The binder covers a mostly helical face of a bacterial PilT domain protein, where a patch of leucines and a phenylalanine is bordered by charged side chains and a short loop. All structures and outcomes here come from computation, not experiment.

Target sequence: MNEKTPAIFLDTDVILDLLLKREPHFISARTLFARIETGQIQGFTSALVLWNIYYLVEKYASRKIARARVAKLRILLSILPVDDRIIEQALQSDIKDFEDAVQLFAARSQGIQTLITRNKKDYPKAEIQVMTPREFLETLYSAG

Starting binder: MFSIKQLKIILKILAKRAKKKDPSIDVDYILKKGDEAEKEGDKAIDDLVVKLASFLIDKEFGDD

Co-folded model of the target and the binder:
Amino acid sequence: MNEKTPAIFLDTDVILDLLLKREPHFISARTLFARIETGQIQGFTSALVLWNIYYLVEKYASRKIARARVAKLRILLSILPVDDRIIEQALQSDIKDFEDAVQLFAARSQGIQTLITRNKKDYPKAEIQVMTPREFLETLYSAG
Amino acid sequence: MFSIKQLKIILKILAKRAKKKDPSIDVDYILKKGDEAEKEGDKAIDDLVVKLASFLIDKEFGDD
């Protein structure tokens, strides 16, 4: 049933691990995206993350590649809003990286209870579950 | 987790998408493998679905 489909927020680094095939994280990122493709997981990110992906891919590859990757990502993922309230929360948080704070509060603003990252320590006191791709995939096996 | 019936529907959709990306793919063969995997249980057919979805992800985000 659709109400039981796990919902997760993907941070910039997890998406980059897929796009740039960054080991050792690539395989688990690919598996997450495969389950999103099948509809077994509902994947979320924010417009700020997509902007950052576009910027980084354009800088290190090309505009053509950046456009293609962002176009495909927006088909696969649901894009969460980022408004002034989220910016205020991000500025008031203890999270060192502003983009990370925005990602966390964007996820929380829409009731997403799981944020997927390669580095859990980037999200101290998140008040939602913060997991690596591998950790999250393991929960699916035991829940199944 | 999706039921076996749902997984078979997803497998058919993915197989057709895969053929569009690689015309050498035999959709009927994949569906036959799905029928065989169904006899082994929902984990067997889920594994086949994830493998095919992984192929599609690799094609969408592969080397350029």
């Amino acid at each position: 049933m659709n109400e039981k489909t796990p919902a997760i927020f993907l941070d910039t680094d997890v998406i980059l691990d897929l796009l740039l095939k960054r080991e050792p994280h690539f395989i688990s990122a690919r598996t997450l995206f495969a389950r999103i493709e099948t509809g077994q997981i509902q994947g979320f990110t924010s417009a700020l993350v997509l902007w950052n992906i576009y910027y980084l891919v354009e800088k290190y590859a090309s505009r053509k590649i950046a456009r293609a990757r962002v176009a495909k990502l927006r088909i696969l993922l649901s894009i969460l809003p980022v408004d002034d309230r989220i910016i205020e929360q991000a500025l008031q948080s203890d999270i060192k990286d502003f983009e990370d704070a925005v990602q966390l509060f964007a996820a929380r603003s829409q009731g997403i209870q799981t944020l997927i990252t390669r580095n859990k320590k980037d999200y101290p006191k998140a008040e939602i579950q913060v997991m690596t791709p591998r950790e999250f995939l393991e929960t699916l096996y035991s829940a199944g | 987790m999706f039921s076996i019936k749902q997984l078979k529907i997803i497998l058919k959709i993915l197989a057709k998408r895969a053929k569009k990306k690689d015309p050498s793919i035999d959709v009927d063969y994949i569906l036959k493998k799905g029928d065989e995997a169904e006899k082994e249980g929902d984990k067997a057919i889920d594994d086949l679905v994830v493998k095919l979805a992984s192929f599609l992800i690799d094609k969408e985000f592969g080397d350029d």

The starting design is the first template, and its third helix supplies most of the contacts.

The first candidate, Ile10→Tyr, Ala53→Leu and Glu60→Asn, is predicted to bind far worse than the template. Ile10 rests on target Thr38, Ala53 lies against target Ala34 and Glu37, and Glu60 pairs with target Lys72. The variant has no reliable pose, possibly because larger side chains at 10 and 53 crowd the interface.

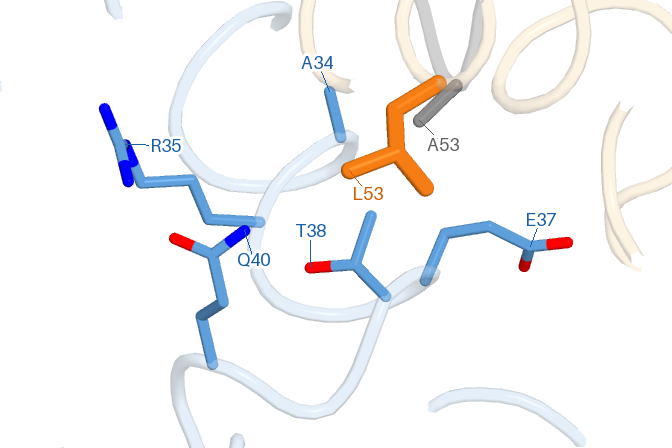
Ala53→Leu overlaid near target Ala34, Glu37 and Thr38, with the old side chain gray, the new orange and the target's residues blue. Only one of the repeated predictions is pictured each time, with dashes for its possible hydrogen bonds; only those that persist from model to model count as bonds in the text.

Introducing Phe2→Val, Leu7→Ala, Val50→Ile and Phe61→Met sharply lowers predicted affinity, and leaves the pose uncertain. Phe2 covers target Gly39 and Gln40, while Phe61 sits among target Leu18, Leu19, Leu73 and Leu76. Losing both rings is a plausible cause.

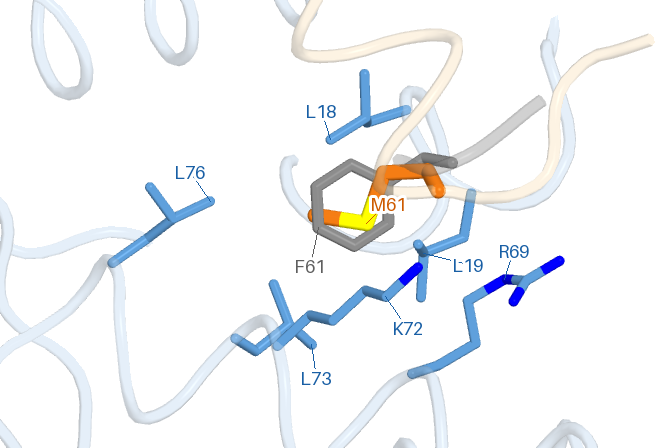
Phe61→Met among target Leu18, Leu19, Leu73 and Leu76.

With Ile10→Val, Leu56→Val and Asp58→Gln, the modelled interface binds much worse. No dependable pose emerges. The valines trim contacts at target Thr38 and Glu37, but the likelier loss is Asp58's salt bridge to target Arg30, which neutral glutamine cannot form.

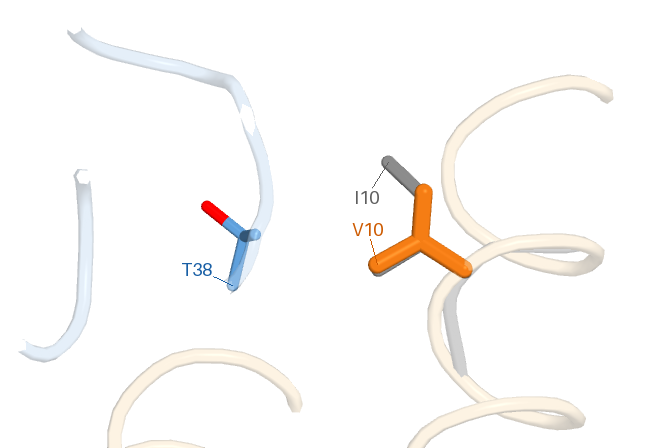
Ile10→Val overlaid beside target Thr38.

Set against the template, Asp46→Trp, Val50→Asp and Ser54→Trp gives far inferior predicted binding, with no settled pose. Asp46 pairs with target Arg35 and hydrogen-bonds to target Gln40, and Val50 leans on that arginine. The changes remove the pair, put charge at a packing position and add bulk near target Ala34.

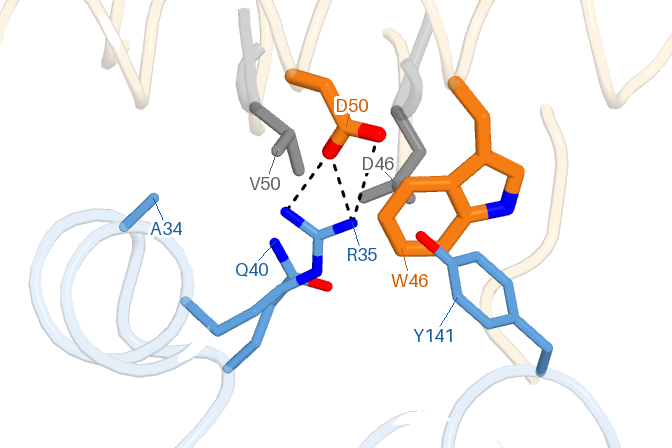
Asp46→Trp and Val50→Asp near target Ala34, Arg35 and Gln40.

Introducing Ser54→Gly, Asp58→Glu and Gly62→Ala leaves predicted affinity about the same, and the template stays. The longer Glu58 keeps the salt bridge to target Arg30 and reaches target Phe26, suggesting that either acid serves. The backbone hydrogen bond to target Arg69 passes from position 62 to Phe61, while Val49 loses its packing on target Thr38.

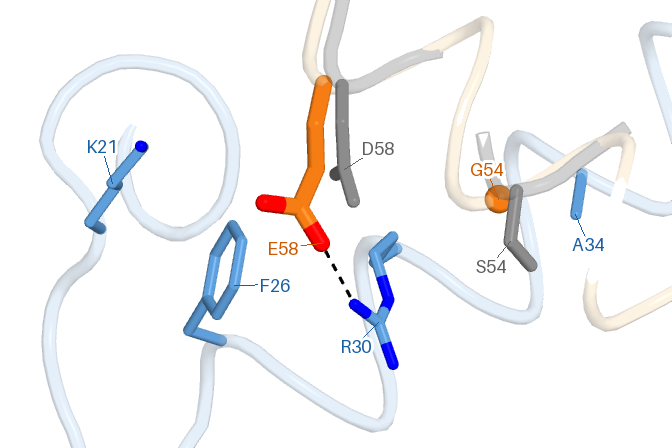
Asp58→Glu and Ser54→Gly near target Phe26, Arg30 and Ala34.

For Phe2→Tyr, Leu7→Met, Asp46→Pro and Glu60→Ser, the interface is expected to bind far worse. The variant cannot be placed reliably. Salt bridges to target Arg35 and Lys72 are removed together, and proline may also distort the third helix.

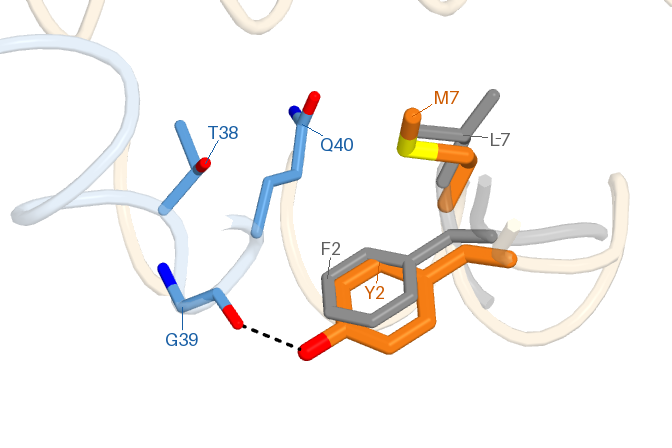
Phe2→Tyr and Leu7→Met near target Thr38, Gly39 and Gln40.

The Met1→Gln, Ile10→Val and Asp63→Asn candidate is computed to be far superior, and becomes the template. Val10 still rests on target Thr38, Gln1 gives up a faint contact with target Gly144, and Asn63 brushes target Lys21. These small differences do not explain the gain, though they suggest Val10 alone did not sink the earlier candidate carrying it.

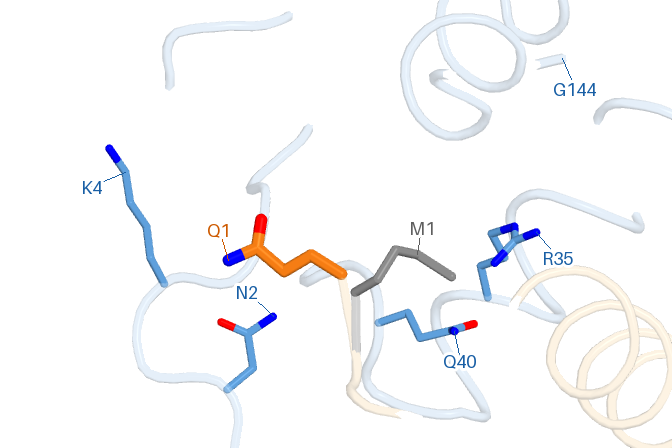
Met1→Gln near target Asn2, Lys4 and Gly144.

Introducing Leu14→Phe, Glu60→Pro and Asn63→Gln greatly reduces predicted affinity, leaving no trustworthy pose. Leu14 only grazes target Glu37 and Thr38. Proline removes the pairing with target Lys72 and, lacking a backbone NH, may break the helix just before Phe61.

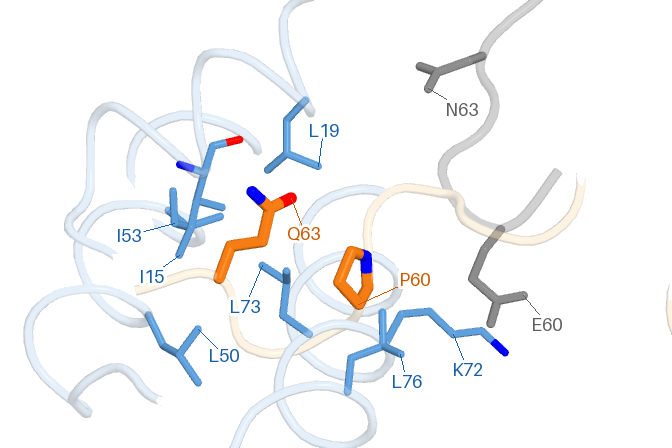
Glu60→Pro and Asn63→Gln overlaid near target Leu19, Lys72 and Leu76.

With Arg17→Lys, Val50→Ile and Leu56→Val, the modelled interface binds better, and all three carry forward. Lys17 retains the salt bridge to target Glu37, and Ile50 stays on target Arg35. Val56 and Leu14 now both press against Glu37, so closer packing around that side chain may account for the gain.

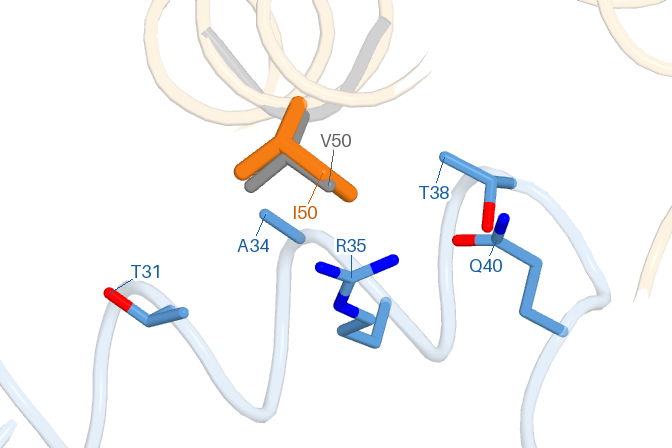
Val50→Ile near target Ala34, Arg35 and Thr38.

Compared with this template, Asp46→Lys, Ile50→Tyr and Glu60→Tyr is predicted to bind far more weakly, with no clear pose. Lysine puts a positive charge where target Arg35 had an acidic partner. Repulsion there, or tyrosine's bulk against the same arginine, could be responsible.

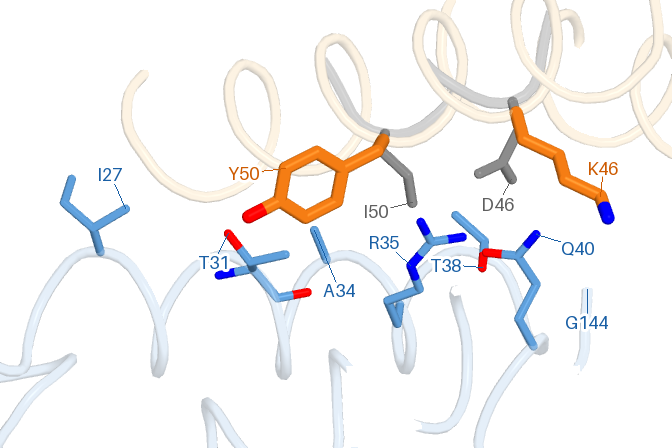
Ile50→Tyr and Asp46→Lys overlaid near target Ala34, Arg35 and Gln40.

Introducing Lys43→Arg, Ile57→Met and Asp58→Gly causes a large drop in computed affinity. Lys43 hardly reaches target Tyr141, whereas Ile57 fits against target Leu18, Phe33 and Glu37, and Asp58 holds target Arg30. The pose is unresolved, but losing the branched side chain and its neighboring acid seems the likelier cause.

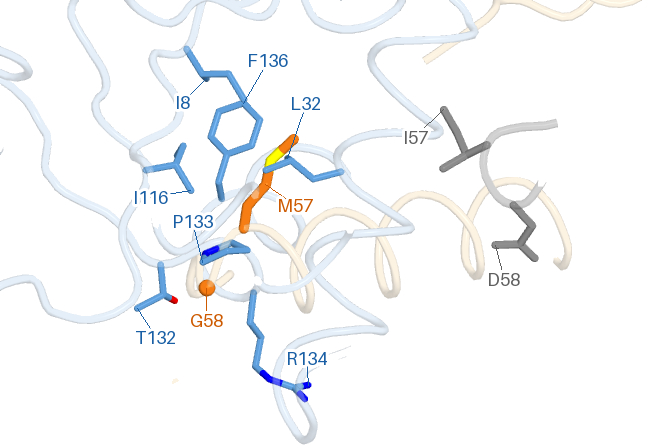
Ile57→Met and Asp58→Gly overlaid, with target Leu32, Pro133 and Phe136 drawn.

For Val56→Leu, Glu60→Lys and Asn63→Asp, predicted binding is much poorer, and the placement is doubtful. Two changes restore starting residues, replacing Val56 on target Glu37 and Asn63, which now hydrogen-bonds to target Lys21. The third swaps the acid facing target Lys72 for a base. Their effects cannot be separated.

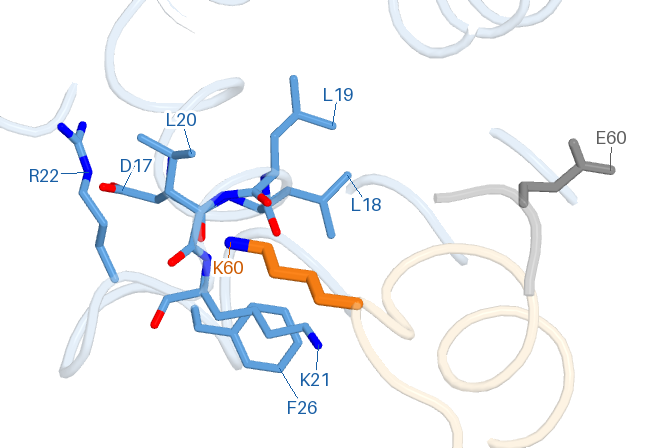
Glu60→Lys overlaid, with target Leu18, Leu19 and Lys21 drawn.

The Asp42→Arg, Lys43→Arg, Leu48→Tyr and Glu60→Arg candidate is predicted to bind better, and takes over as the template. Arg60 trades the salt bridge with target Lys72 for one with target Glu37, makes a backbone hydrogen bond with Lys72 and lies on target Leu76. Arg43 hydrogen-bonds to the backbone of target Tyr141 and Gly144, while Arg42 barely reaches the target and Tyr48 makes no lasting contact. Binder Lys21 no longer sits near the like charge of Lys72, though Leu14 and Val49 lose packing. Arginine's long reach and multiple hydrogen-bond donors plausibly help, but no change is isolated.

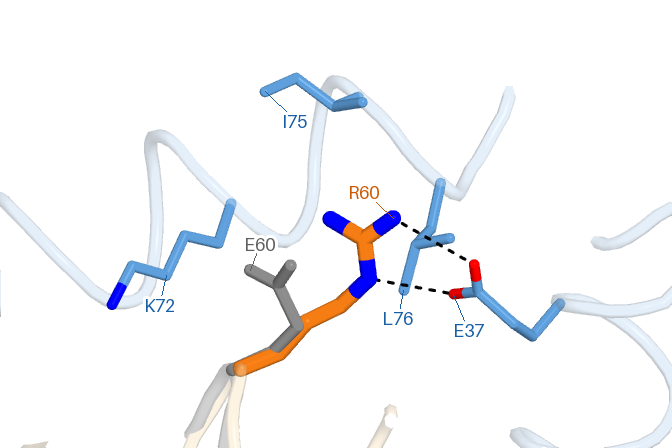
Glu60→Arg with target Glu37, Lys72, Ile75 and Leu76.

Introducing Phe2→Tyr, Leu7→Pro and Val49→Ala lowers predicted affinity steeply. The binder shifts, with Tyr2 moving from target Gly39 and Gln40 onto target Pro6 while making a backbone hydrogen bond with Gln40. Asp46 loses both its partners, and Ile50 leaves target Ala34. Proline in the first helix may drive the movement.

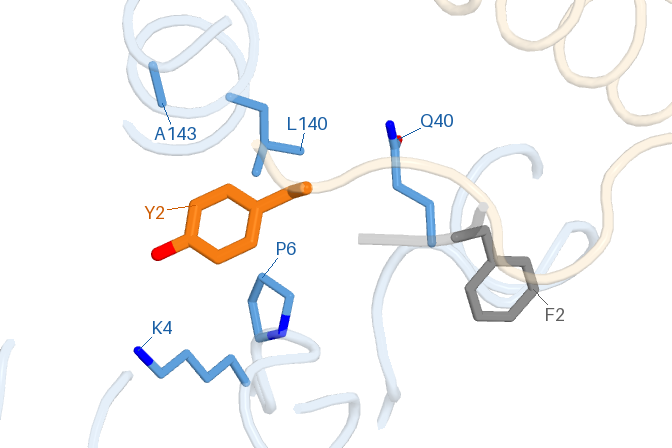
Phe2→Tyr near target Pro6 and Gln40, with the old binder laid onto the new pose.

With Asp46→Trp, Asp47→Gly and Val56→Ala, the interface is computed to bind far worse and has no convincing pose. Tryptophan again removes the acid serving target Arg35 and Gln40. Alanine offers target Glu37 less surface, and glycine may loosen the helix.

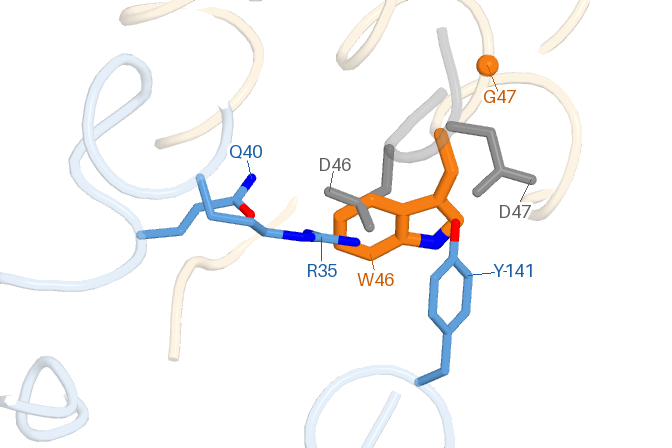
Asp46→Trp and Asp47→Gly overlaid near target Arg35, Gln40 and Tyr141.

Against the template, Arg43→Leu, Gly62→Glu and Asn63→Tyr is far inferior in predicted binding, its pose undetermined. Leucine's side chain cannot hydrogen-bond to the target's C-terminal backbone. Gly62 and Asn63 only skim target Arg69, so any harm there might come from altering the shape of the binder's tail.

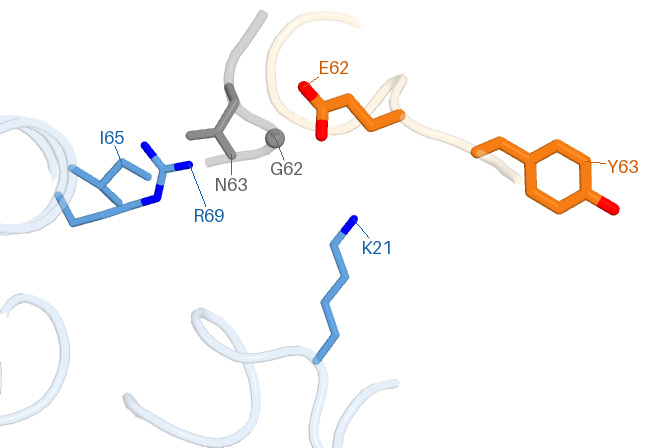
Asn63→Tyr and Gly62→Glu overlaid near target Lys21, Ile65 and Arg69.

Introducing Val10→Ile, Arg60→Tyr and Gly62→Ser greatly decreases expected affinity. The pose moves, and none of the new residues keeps a steady target contact. Arg60's links to target Glu37, Lys72 and Leu76 vanish, and Ala53 and Val56 also leave Glu37, suggesting that the arginine helps seat this stretch.

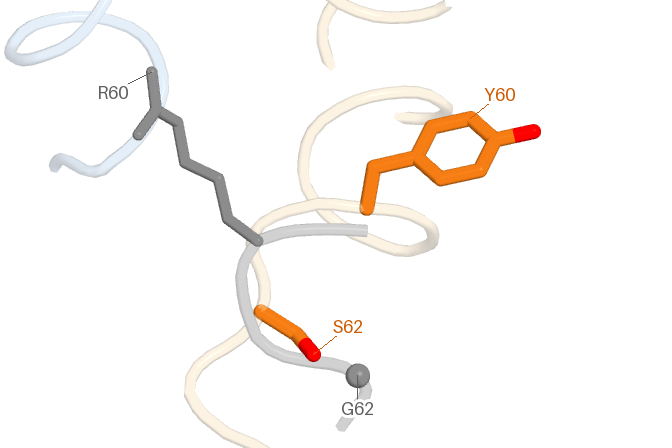
Arg60→Tyr and Gly62→Ser, with the old binder laid onto the new pose and no target residue close enough to draw.

For Asp46→Glu, Asp47→Val, Ile57→Tyr and Phe61→Glu, the modelled interface binds much worse, with no credible pose. Glutamate brings charge to the target leucines that surround Phe61, probably a heavy cost, and tyrosine may overfill the space beside target Phe33. The conservative change at 46 cannot be judged in this company.

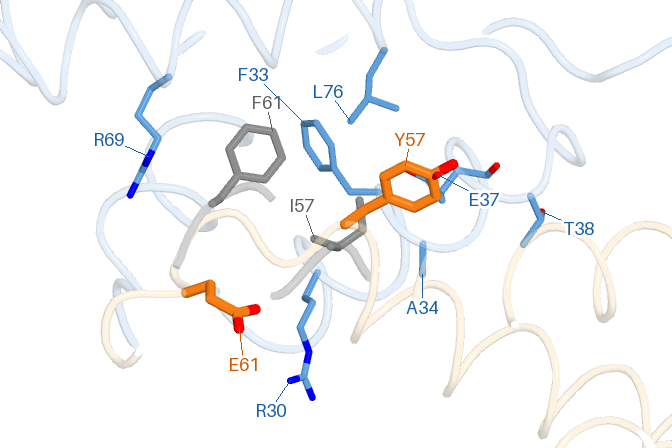
Phe61→Glu and Ile57→Tyr overlaid near target Phe33, Arg69 and Leu76.

The Val10→Ser, Asp47→Val, Ile50→Tyr and Phe61→Glu candidate is predicted to be far inferior to the template, and its pose is unreliable. An acid again replaces the ring in the leucine patch. Serine offers target Thr38 less nonpolar surface, and tyrosine may crowd target Ala34 and Arg35.

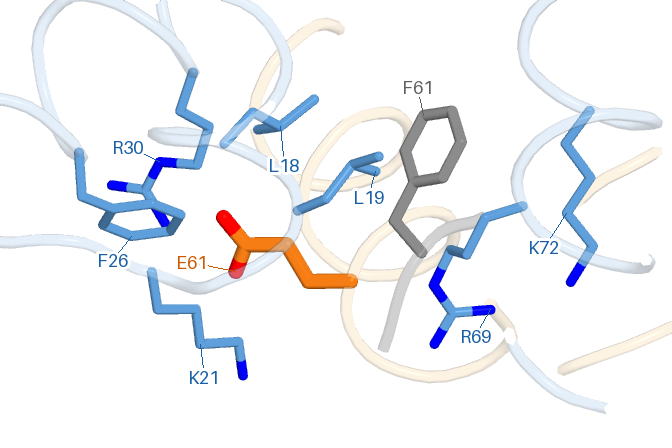
Phe61→Glu overlaid near target Leu18, Leu19, Arg69 and Lys72.

The best design overall is the template carrying Gln1, Val10, Lys17, Arg42, Arg43, Tyr48, Ile50, Val56, Arg60 and Asn63. It has a confidently modelled interface and is predicted to bind far better than the start.

Final binder: QFSIKQLKIVLKILAKKAKKKDPSIDVDYILKKGDEAEKEGRRAIDDYVIKLASFVIDKRFGND

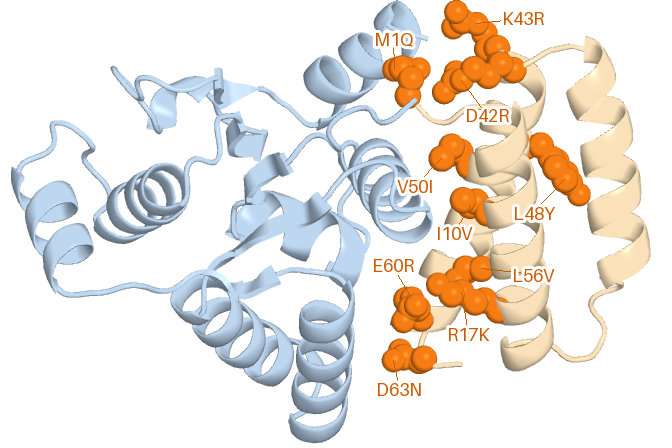
The final complex, target pale blue and binder pale orange, with side chains that differ from the start as orange spheres.

The predictions favor a hydrophobic center, with binder Phe61 in the target's leucine patch and Ile57 against target Leu18 and Phe33. Around it they favor compact side chains: Val10 on target Thr38, Ile50 and Ala53 over target Ala34, and Val56 on target Glu37. Phe2 covers the target's Gly39–Gln40 loop.

At the rim, they favor aspartate at binder position 46 for target Arg35 and an acid at 58 for target Arg30. Target Glu37 takes a base at 17 and arginine at 60, where the one candidate with lysine fares badly, and Arg43 holds the target's C-terminal backbone. They disfavor charge at 61, loss of either acid, large rings at the compact positions and proline in the helices. Because every candidate combines changes, these preferences remain inferences, firmest where a pattern recurs.